# Fitting a helical minibinder to a charged, loop-rich site

A surface rich in loops and charges poses an awkward chemical problem. Its polar groups are already well served by water, and a side chain that attracts one charge may repel its neighbor. The site considered here, on homoarginine-6-hydroxylase 2-ODD-C23.2 from Arabidopsis thaliana, mixed acids and bases with a few aromatic and aliphatic residues.

Target sequence: MVIYHRKVVFTYVRAKRFYHFLNIEMVTDFKSLLPVIDISPLLAKCDDFDMAEDAGVVEVVGKLDRACRDVGFFYVIGHGISDDLINKVKEMTHQFFELPYEEKLKIKITPTAGYRGYQRIGVNFTSGKQDMHEAIDCYREFKQGKHGDIGKVLEGPNQWPGNPQEYKDLMEKYIKLCTDLSRNILRGISLALGGSPYEFEGKMLRDPFWVMRIIGYPGVNQENVIGCGAHTDYGLLTLINQDDDKTALQVKNVDGDWIPAIPIPGSFICNIGDMLTILSNGVYQSTLHKVINNSPKYRVCVAFFYETNFEAEVEPLDIFKEKHPRKETSQVAKRVVYGQHLINKVLTTFANLVENS

Starting minibinder, 114 residues: DERVKRLIEFAEELLKEAEELIKNGDLEEAIKAAEWLLLEVKYLIFLARMLMEQGDLEAARRLLQAATELINAAQEIVDAALKLNPDSEEAKRLLEEVKKLIDRLEQLLEEIKN

This is the structural model for those sequences.
Amino acid sequence: MVIYHRKVVFTYVRAKRFYHFLNIEMVTDFKSLLPVIDISPLLAKCDDFDMAEDAGVVEVVGKLDRACRDVGFFYVIGHGISDDLINKVKEMTHQFFELPYEEKLKIKITPTAGYRGYQRIGVNFTSGKQDMHEAIDCYREFKQGKHGDIGKVLEGPNQWPGNPQEYKDLMEKYIKLCTDLSRNILRGISLALGGSPYEFEGKMLRDPFWVMRIIGYPGVNQENVIGCGAHTDYGLLTLINQDDDKTALQVKNVDGDWIPAIPIPGSFICNIGDMLTILSNGVYQSTLHKVINNSPKYRVCVAFFYETNFEAEVEPLDIFKEKHPRKETSQVAKRVVYGQHLINKVLTTFANLVENS
Amino acid sequence: DERVKRLIEFAEELLKEAEELIKNGDLEEAIKAAEWLLLEVKYLIFLARMLMEQGDLEAARRLLQAATELINAAQEIVDAALKLNPDSEEAKRLLEEVKKLIDRLEQLLEEIKN
Repeated sequence: MVIYHRKVVFTYVRAKRFYHFLNIEMVTDFKSLLPVIDISPLLAKCDDFDMAEDAGVVEVVGKLDRACRDVGFFYVIGHGISDDLINKVKEMTHQFFELPYEEKLKIKITPTAGYRGYQRIGVNFTSGKQDMHEAIDCYREFKQGKHGDIGKVLEGPNQWPGNPQEYKDLMEKYIKLCTDLSRNILRGISLALGGSPYEFEGKMLRDPFWVMRIIGYPGVNQENVIGCGAHTDYGLLTLINQDDDKTALQVKNVDGDWIPAIPIPGSFICNIGDMLTILSNGVYQSTLHKVINNSPKYRVCVAFFYETNFEAEVEPLDIFKEKHPRKETSQVAKRVVYGQHLINKVLTTFANLVENS
Repeated sequence: DERVKRLIEFAEELLKEAEELIKNGDLEEAIKAAEWLLLEVKYLIFLARMLMEQGDLEAARRLLQAATELINAAQEIVDAALKLNPDSEEAKRLLEEVKKLIDRLEQLLEEIKN
């Protein structure tokens, strides 16, 4: 017994996995399978011209680099967004989804509403299987004509719930804070890749588009109900604000195992997307994740997607090609304008939604 | 070197775009252009510090001179915005950022003398 125990402890990586498998409460360093990163040192300096030299920033940058090279998912704490605001976002979302169906349909997604609005339970499919969720789709608003004929499809205001009455003002404040937070995290990620802080704020990236999905997952009485099928995120960075009381998000690690993203109150879950993979010249890989519901409780998740400029044509950034050269062109796929890709997804999703109604 | 020339050319393009937005009376877009000018200033300062550390003081001085031109343009936009709307929180924020960046630029130019 002593000999076996010593051999398990001798291999740190295997010991970490062994204690997690046993679910031993005494190994607190293994409670979370995902890194927890306090970004407050980064935020304190992110507007300073000498931020790259600050010892606190250097420490955060190292943690970001390891997380993005490994699983591509991490918890963010010390982000400066109040617990009150984070919780009110979820609380008011619960109140909206609890309304009668007819009230929710008042903000129903339509082409004339710019493909913004409410989607009922059961109209979304991933890989041919029904996703058991309802949602509100929101996009960055922009002036008429700004993005040409392609952007005309998404023109117009978001359709915010009128009940609860303060929902719009709350969510617009929240979106501004998430946009600023995402930009500041991306400054840390830029440094982690060996660039300046501002590599993700260049000409095609400095006026970012954003997407928000406000998602409700009905409670279930059976195991392994698909709330959202496995996928990667398309953009640069995602911030997830989810209910605290049940684990449903699962993330595929580098070993090919699905691991739970256990909620940490007051944190965001943060992950990298496909555009960041391309821009980093493949150094950071976007991560497969899914939502599996095993709880009788209704669960809310508010996902904020930080993207490129609408018109961006995405390719590896020159500085990262130089610092992280690759011989094989794994990203040789067609260079699609981000906005064109987004519109194609929006139109395809809506056509499928109509067909399955 | 050639990267420095490209950076200066990009700064000149930004200045032209900002001037056209002001001429067309699109104040909201001009304020956004000022934000982008100041972002470019921060990038130029970062590169100038790297060049100073490598001992290439002439290239660093050229980037800081370009940054000075961008700061001056951004300040003109912000001053115009505050004249038209003294209560603009965005223009007030940008004015404070301009002041901070001018101080940092002066510090770096003084360091080059030593």

All structures and binding changes were computed rather than measured. Each variant was made from the current lead, meaning the best design up to that point, and every mutation was in the binder.

## 1. R3Y, D26E, E29D, W36H and R49H

All told, this variant was predicted to bind far more weakly than the starting design, which remained the current lead. Originally, binder W36 on helix 2 lay against target R206 and D207, while binder D26 and R49 formed salt bridges with target K143 and E53, respectively. Binder R3 and E29 only grazed the surface.

The variant could not be placed reliably on the target, so its contacts were unknown. Shrinking tryptophan to histidine may have removed useful packing, but none of the five mutations was isolated.

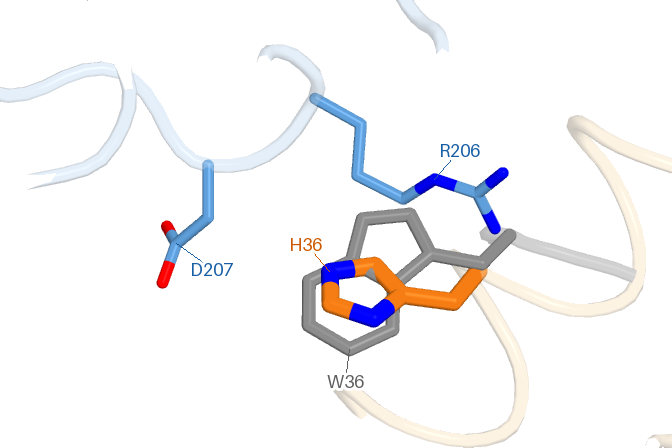
W36H is shown beside target R206 and D207, with the old side chain gray, the new one orange and target residues blue. These views use one predicted model apiece and draw its polar contacts as dashes; a bond that most other predictions lack is treated as absent in the text.

## 2. F10I, E17Y, A66L, A73L and A80L

These mostly hydrophobic replacements strengthened predicted binding, and all five were carried forward. On helix 1, binder F10 had rested against target K203 and R206, whereas isoleucine only brushed R206. Binder R6 gained a salt bridge with target D318.

Position 17 and the three helix 3 positions had no stable target contact before or after. The leucines may have filled out the binder's own helical packing, an effect that interface contacts would not reveal.

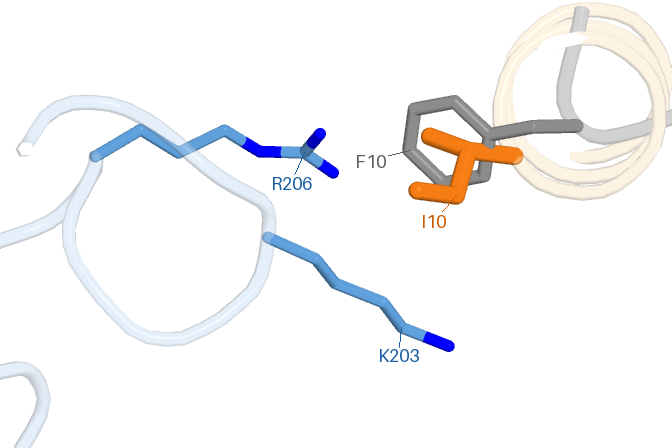
F10I is shown with target K203 and R206.

## 3. I10E, Y17D and L47A

With these mutations, modelled binding came out slightly weaker than for the current lead, which was kept. Binder position 10 lost its light touch on target R206, and positions 17 and 47 still had no steady partner. Binder Y43, one helical turn from position 47, lost its packing against target S196. That could have contributed to the small decline.

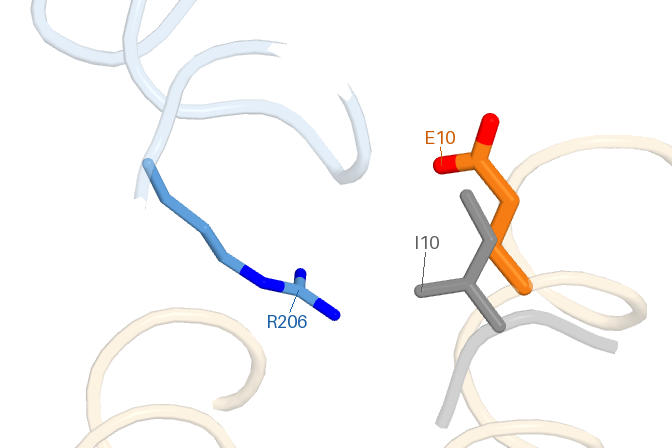
I10E is shown with target R206.

## 4. R49H

In the presence of R49H, predicted binding appeared essentially unaffected, and the mutation was not adopted. Binder R49 on helix 2 had formed salt bridges with target D50 and E53 and a hydrogen bond to the backbone of target F49. The shorter, mostly neutral histidine scarcely reached target E53.

Exposed salt bridges often yield little net energy, which may explain this tolerance. New packing between binder F46 and target A52 may also have compensated. Either way, R49H alone did not reproduce the loss in variant 1.

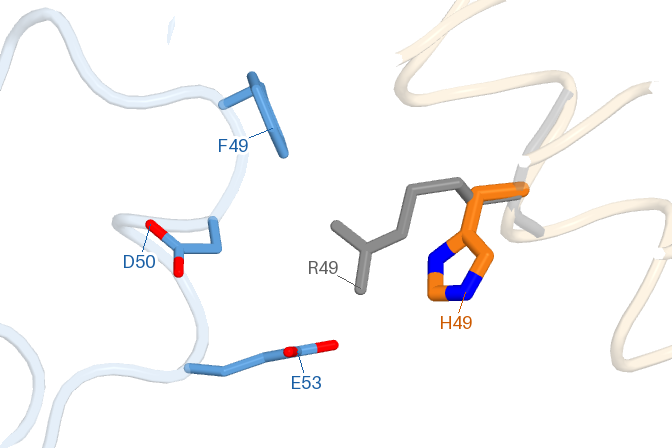
R49H is shown with target F49, D50 and E53.

## 5. I10M, E13Y and Y17E

The computed effect of these helix 1 mutations on binding was negative, so they were dropped. Methionine at position 10 gained packing against target K203, but binder E13 gave up its salt bridge to that lysine, and the replacing tyrosine found no partner. Position 17 stayed out of contact. The new packing may have been a poor exchange for the charge pair.

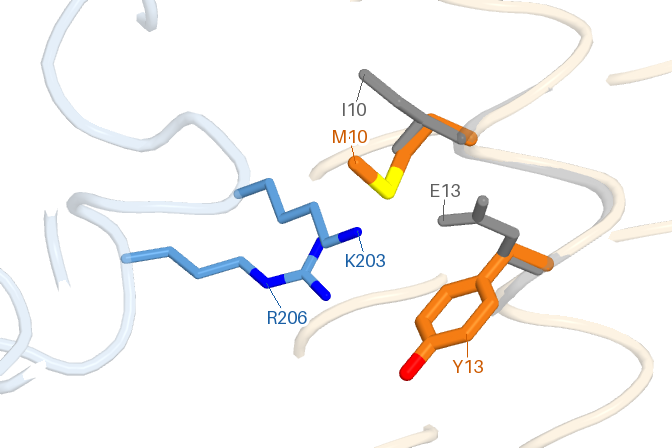
I10M and E13Y are shown with target K203 and R206.

## 6. I10A and A30L

When the binder took on I10A and A30L, its predicted engagement was probably impaired, and the current lead stood. Alanine at position 10 no longer reached target R206, and position 30 on helix 2 had no steady target contact in either form.

Elsewhere, binder R3 met target I319, and binder I45 and R49 settled against target F49 as binder L101 left it. These mixed shifts offered no clear explanation.

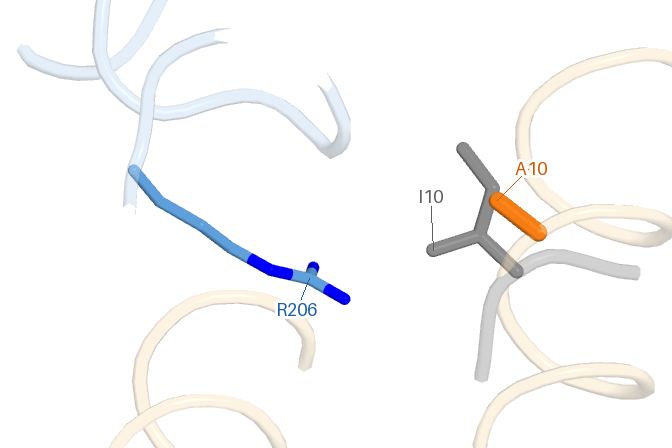
I10A is shown with target R206.

## 7. I10L, E13D and Y17W

Overall, this variant was predicted to bind slightly more weakly, and it was set aside. Binder L10 packed against target K203, while W17 made no lasting contact. Aspartate preserved the charge at position 13 but was one methylene shorter, and the salt bridge to target K203 faded to a glancing touch. Together with variant 5, this suggested that glutamate's reach was useful there.

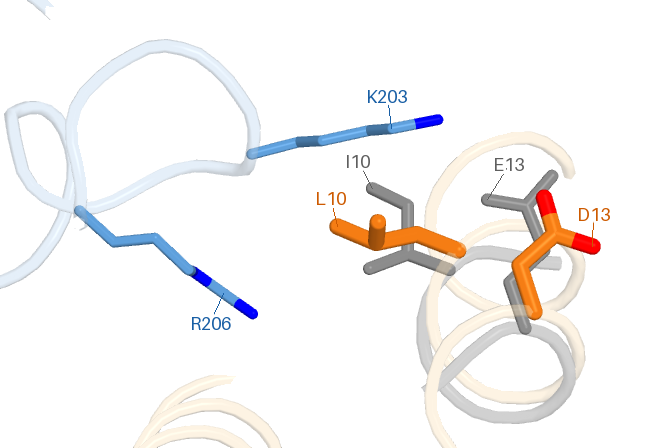
I10L and E13D are shown with target K203 and R206.

## 8. Y17E, L47E and L101A

Spread over three helices, these mutations greatly strengthened predicted binding, and the variant became the current lead. On helix 4, alanine at position 101 kept leucine's contact with target F49, and binder I45 joined it against the ring. The smaller side chain may have let that phenylalanine sit better between helices 2 and 4.

The restored binder E17 only skimmed target R206. Binder E47 came close to target E199, a like-charge pairing that would ordinarily be unfavorable. Packing around target F49 was thus a plausible source of the gain, though no mutation could be credited alone.

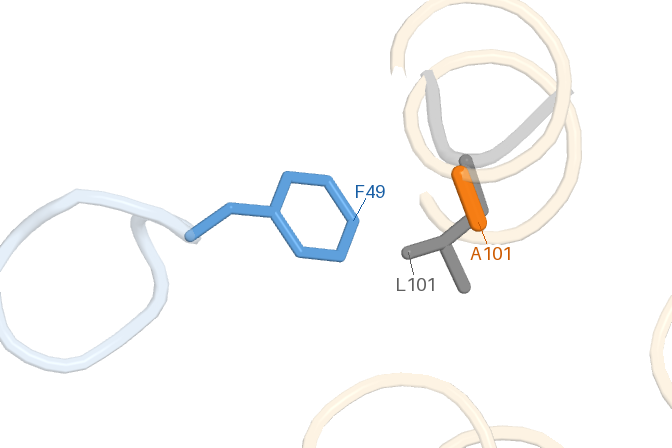
L101A is shown with target F49.

## 9. R6N and R104N

With R6N and R104N, computed binding came out weaker, so both arginines stayed. Binder position 6 had no steady contact in the current lead or the variant. On helix 4, binder R104 had both packed against target F49 and paired with target D50, and asparagine kept only the packing.

Binder R49 also lost its salt bridges to target D50 and E53. Although new bridges formed elsewhere, poorer charge matching at this acidic patch may explain the decline.

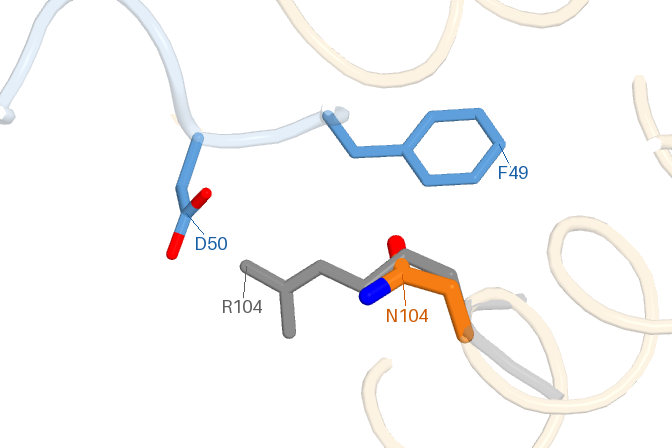
R104N is shown with target F49 and D50.

## 10. I10R, E47A and A101L

In the presence of these mutations, modelled binding appeared greatly diminished, and none was retained. Binder R10 found no stable partner, and E47A removed the like-charge approach to target E199.

Leucine at position 101 still touched target F49, but binder I45 lost its hold on the ring. This mirrored variant 8 and supported the idea that a small residue at 101 allowed better shared packing, although position 47 had changed both times as well.

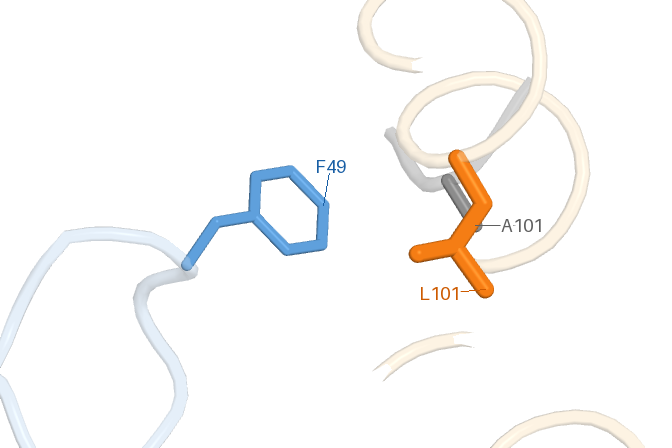
A101L is shown with target F49.

## 11. I10A and A30L

The predicted effect of I10A and A30L on binding was positive, and both entered the current lead. Neither position held a target contact before or after. However, binder R3 gained a salt bridge to target E199 and packing against target I319, and binder R6 paired with target E322, suggesting an indirect adjustment of helix 1.

The same pair had probably been harmful in variant 6, before positions 17, 47 and 101 changed. Its value apparently depended on the surrounding sequence.

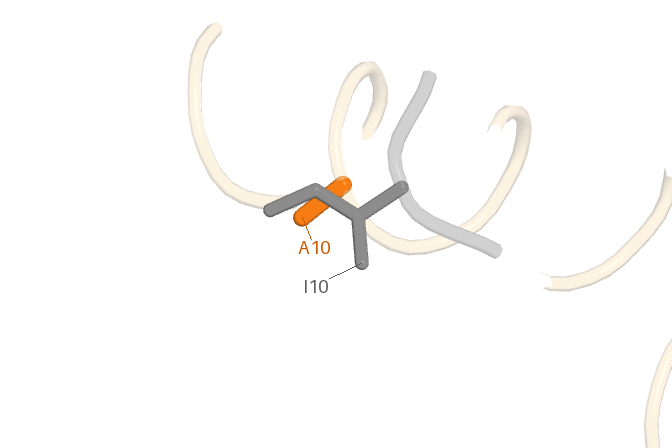
I10A is shown with no target residue near enough to draw.

## 12. A10R and E35D

When the binder acquired A10R and E35D, its predicted engagement was roughly preserved, and the current lead was unchanged. Binder R10 just reached target G202, and position 35 on helix 2 remained unpaired.

Binder E17 and K32 gained salt bridges to target K203 and D207, respectively. Meanwhile, binder R3 lost its contacts with target E199 and I319, and binder R6 its bridge to target D318. These gains and losses may have cancelled.

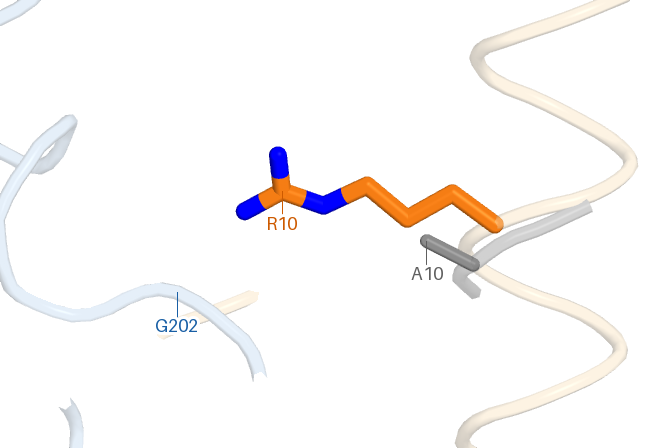
A10R is shown with target G202.

## 13. E35D, E40D and E47Y

All told, this helix 2 variant was expected to bind about as well as the current lead, and it was not taken forward. Binder D35 had no partner, but position 40 gained a salt bridge to target R206. Tyrosine at 47 replaced the like-charge approach to target E199 with a hydrogen bond and lay against target S196 and I319.

Binder R6 lost its bridge to target E322. Even so, the contacts looked favorable on balance and did not explain the neutral result.

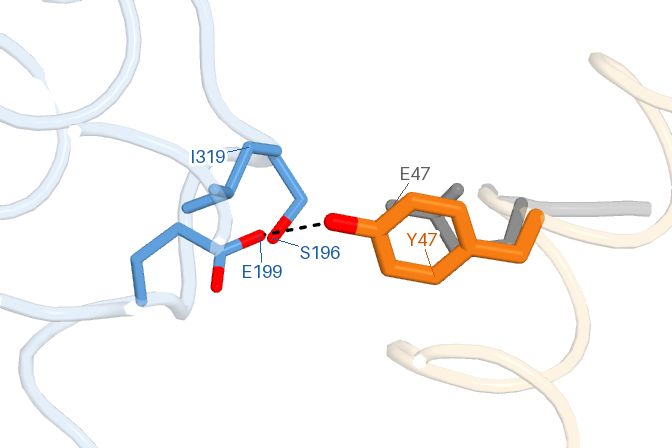
E47Y is shown with target S196, E199 and I319.

## 14. F46Q

An aromatic-to-polar exchange on helix 2, F46Q sharply weakened predicted binding and was rejected. Binder F46 had covered target S196 and P197, whereas glutamine retained only the proline contact.

Aromatic rings pack well against proline and adjoining backbone, while a flexible amide offers less surface and is costly to remove from water. That chemistry probably underlay the loss, which here could be assigned to one mutation.

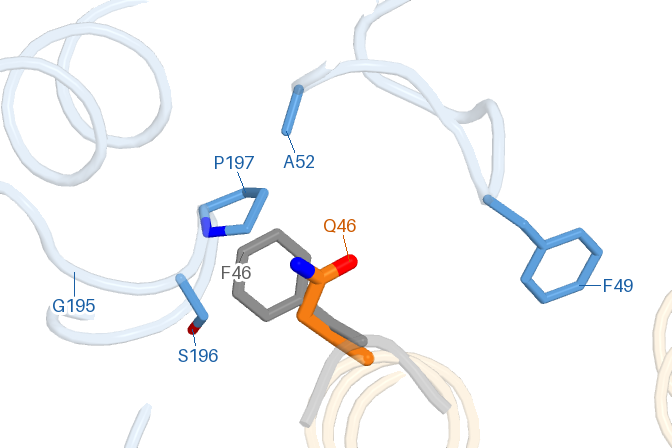
F46Q is shown with target F49, A52, G195, S196 and P197.

## 15. L27Y

With L27Y, computed binding came out about equal to that of the current lead, so leucine stayed. Neither side chain, at the start of helix 2, made steady contact with the target. Several contacts shifted elsewhere, but the added ring apparently had nothing to engage.

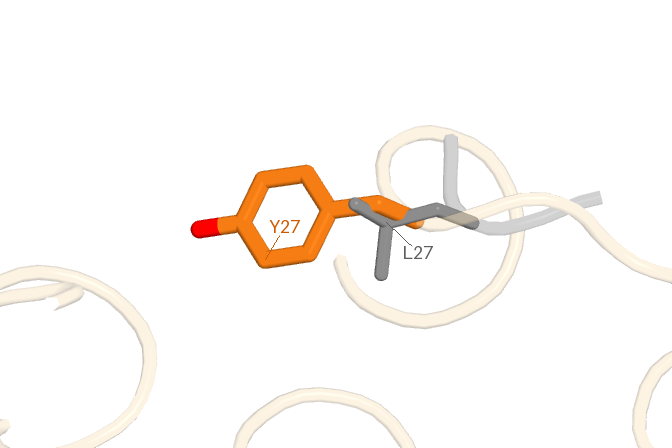
L27Y is shown with no target residue near enough to draw.

## 16. E35D, L39I and E47Y

In the presence of these mutations, predicted binding appeared enhanced, and all three were kept. Binder D35 formed a salt bridge with target R183 that glutamate had not made. Binder I39 preserved leucine's packing against target Y198 and E201, and binder Y47 again met target S196 and I319 and hydrogen-bonded to target E199.

Variant 13 had differed only in carrying E40D instead of L39I. The β-branched isoleucine may have seated helix 2 so that D35 could pair, or E40D may have masked a benefit earlier.

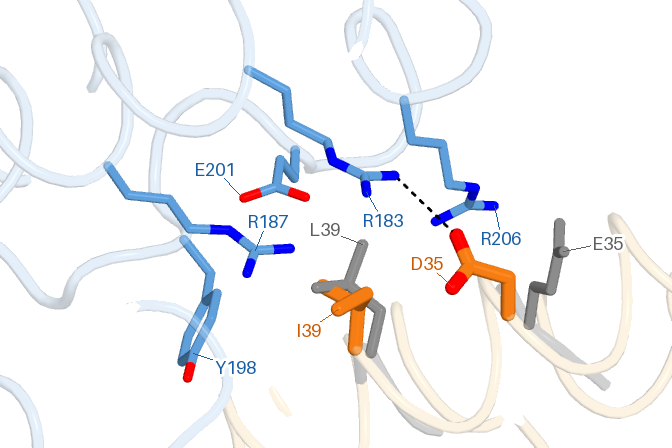
L39I and E35D are shown with target R183, R187, Y198, E201 and R206.

## What the target wanted from a binder

Variant 16 was the best design overall, with a confidently modelled interface and far stronger predicted binding than the start. It carried F10A, A30L, E35D, L39I, L47Y, A66L, A73L, A80L and L101A.

Final sequence: DERVKRLIEAAEELLKEAEELIKNGDLEELIKAADWLLIEVKYLIFYARMLMEQGDLEAARRLLQLATELINLAQEIVDLALKLNPDSEEAKRLLEEVKKAIDRLEQLLEEIKN

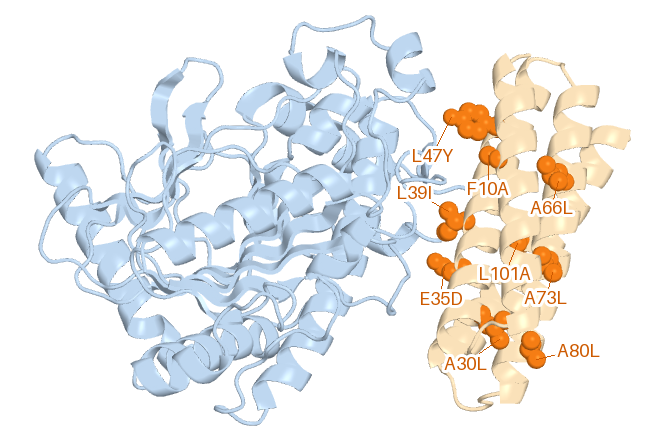
The whole final complex is shown with the target pale blue, the binder pale orange and side chains that differ from the start as orange spheres.

The predictions favored an aromatic and aliphatic face on binder helix 2, laid along the target loop residues from G195 to D207. The clearest case was binder F46 against target S196 and P197. Binder W36, I39, Y43 and Y47 extended that face, with both tyrosines hydrogen-bonding to target E199, though none was tested alone. Around target F49, the favored arrangement combined binder I45, a small residue at 101 and an arginine at 104 that also reached target D50.

Around this packing, the favored design matched charges: binder E13 with target K203, binder D35 with target R183, binder D26 and E29 with target K143, and binder R3 and R6 with target E322 and D318. Not every salt bridge mattered equally, since binder R49 tolerated histidine.

The predictions argued against glutamine at binder position 46 and, less directly, against bulk at 101, loss of the charge at 104, and shortening or replacing the glutamate at 13. Extra contacts alone did not ensure stronger predicted binding, and the residue at position 10 had to be judged in the context of the whole binder.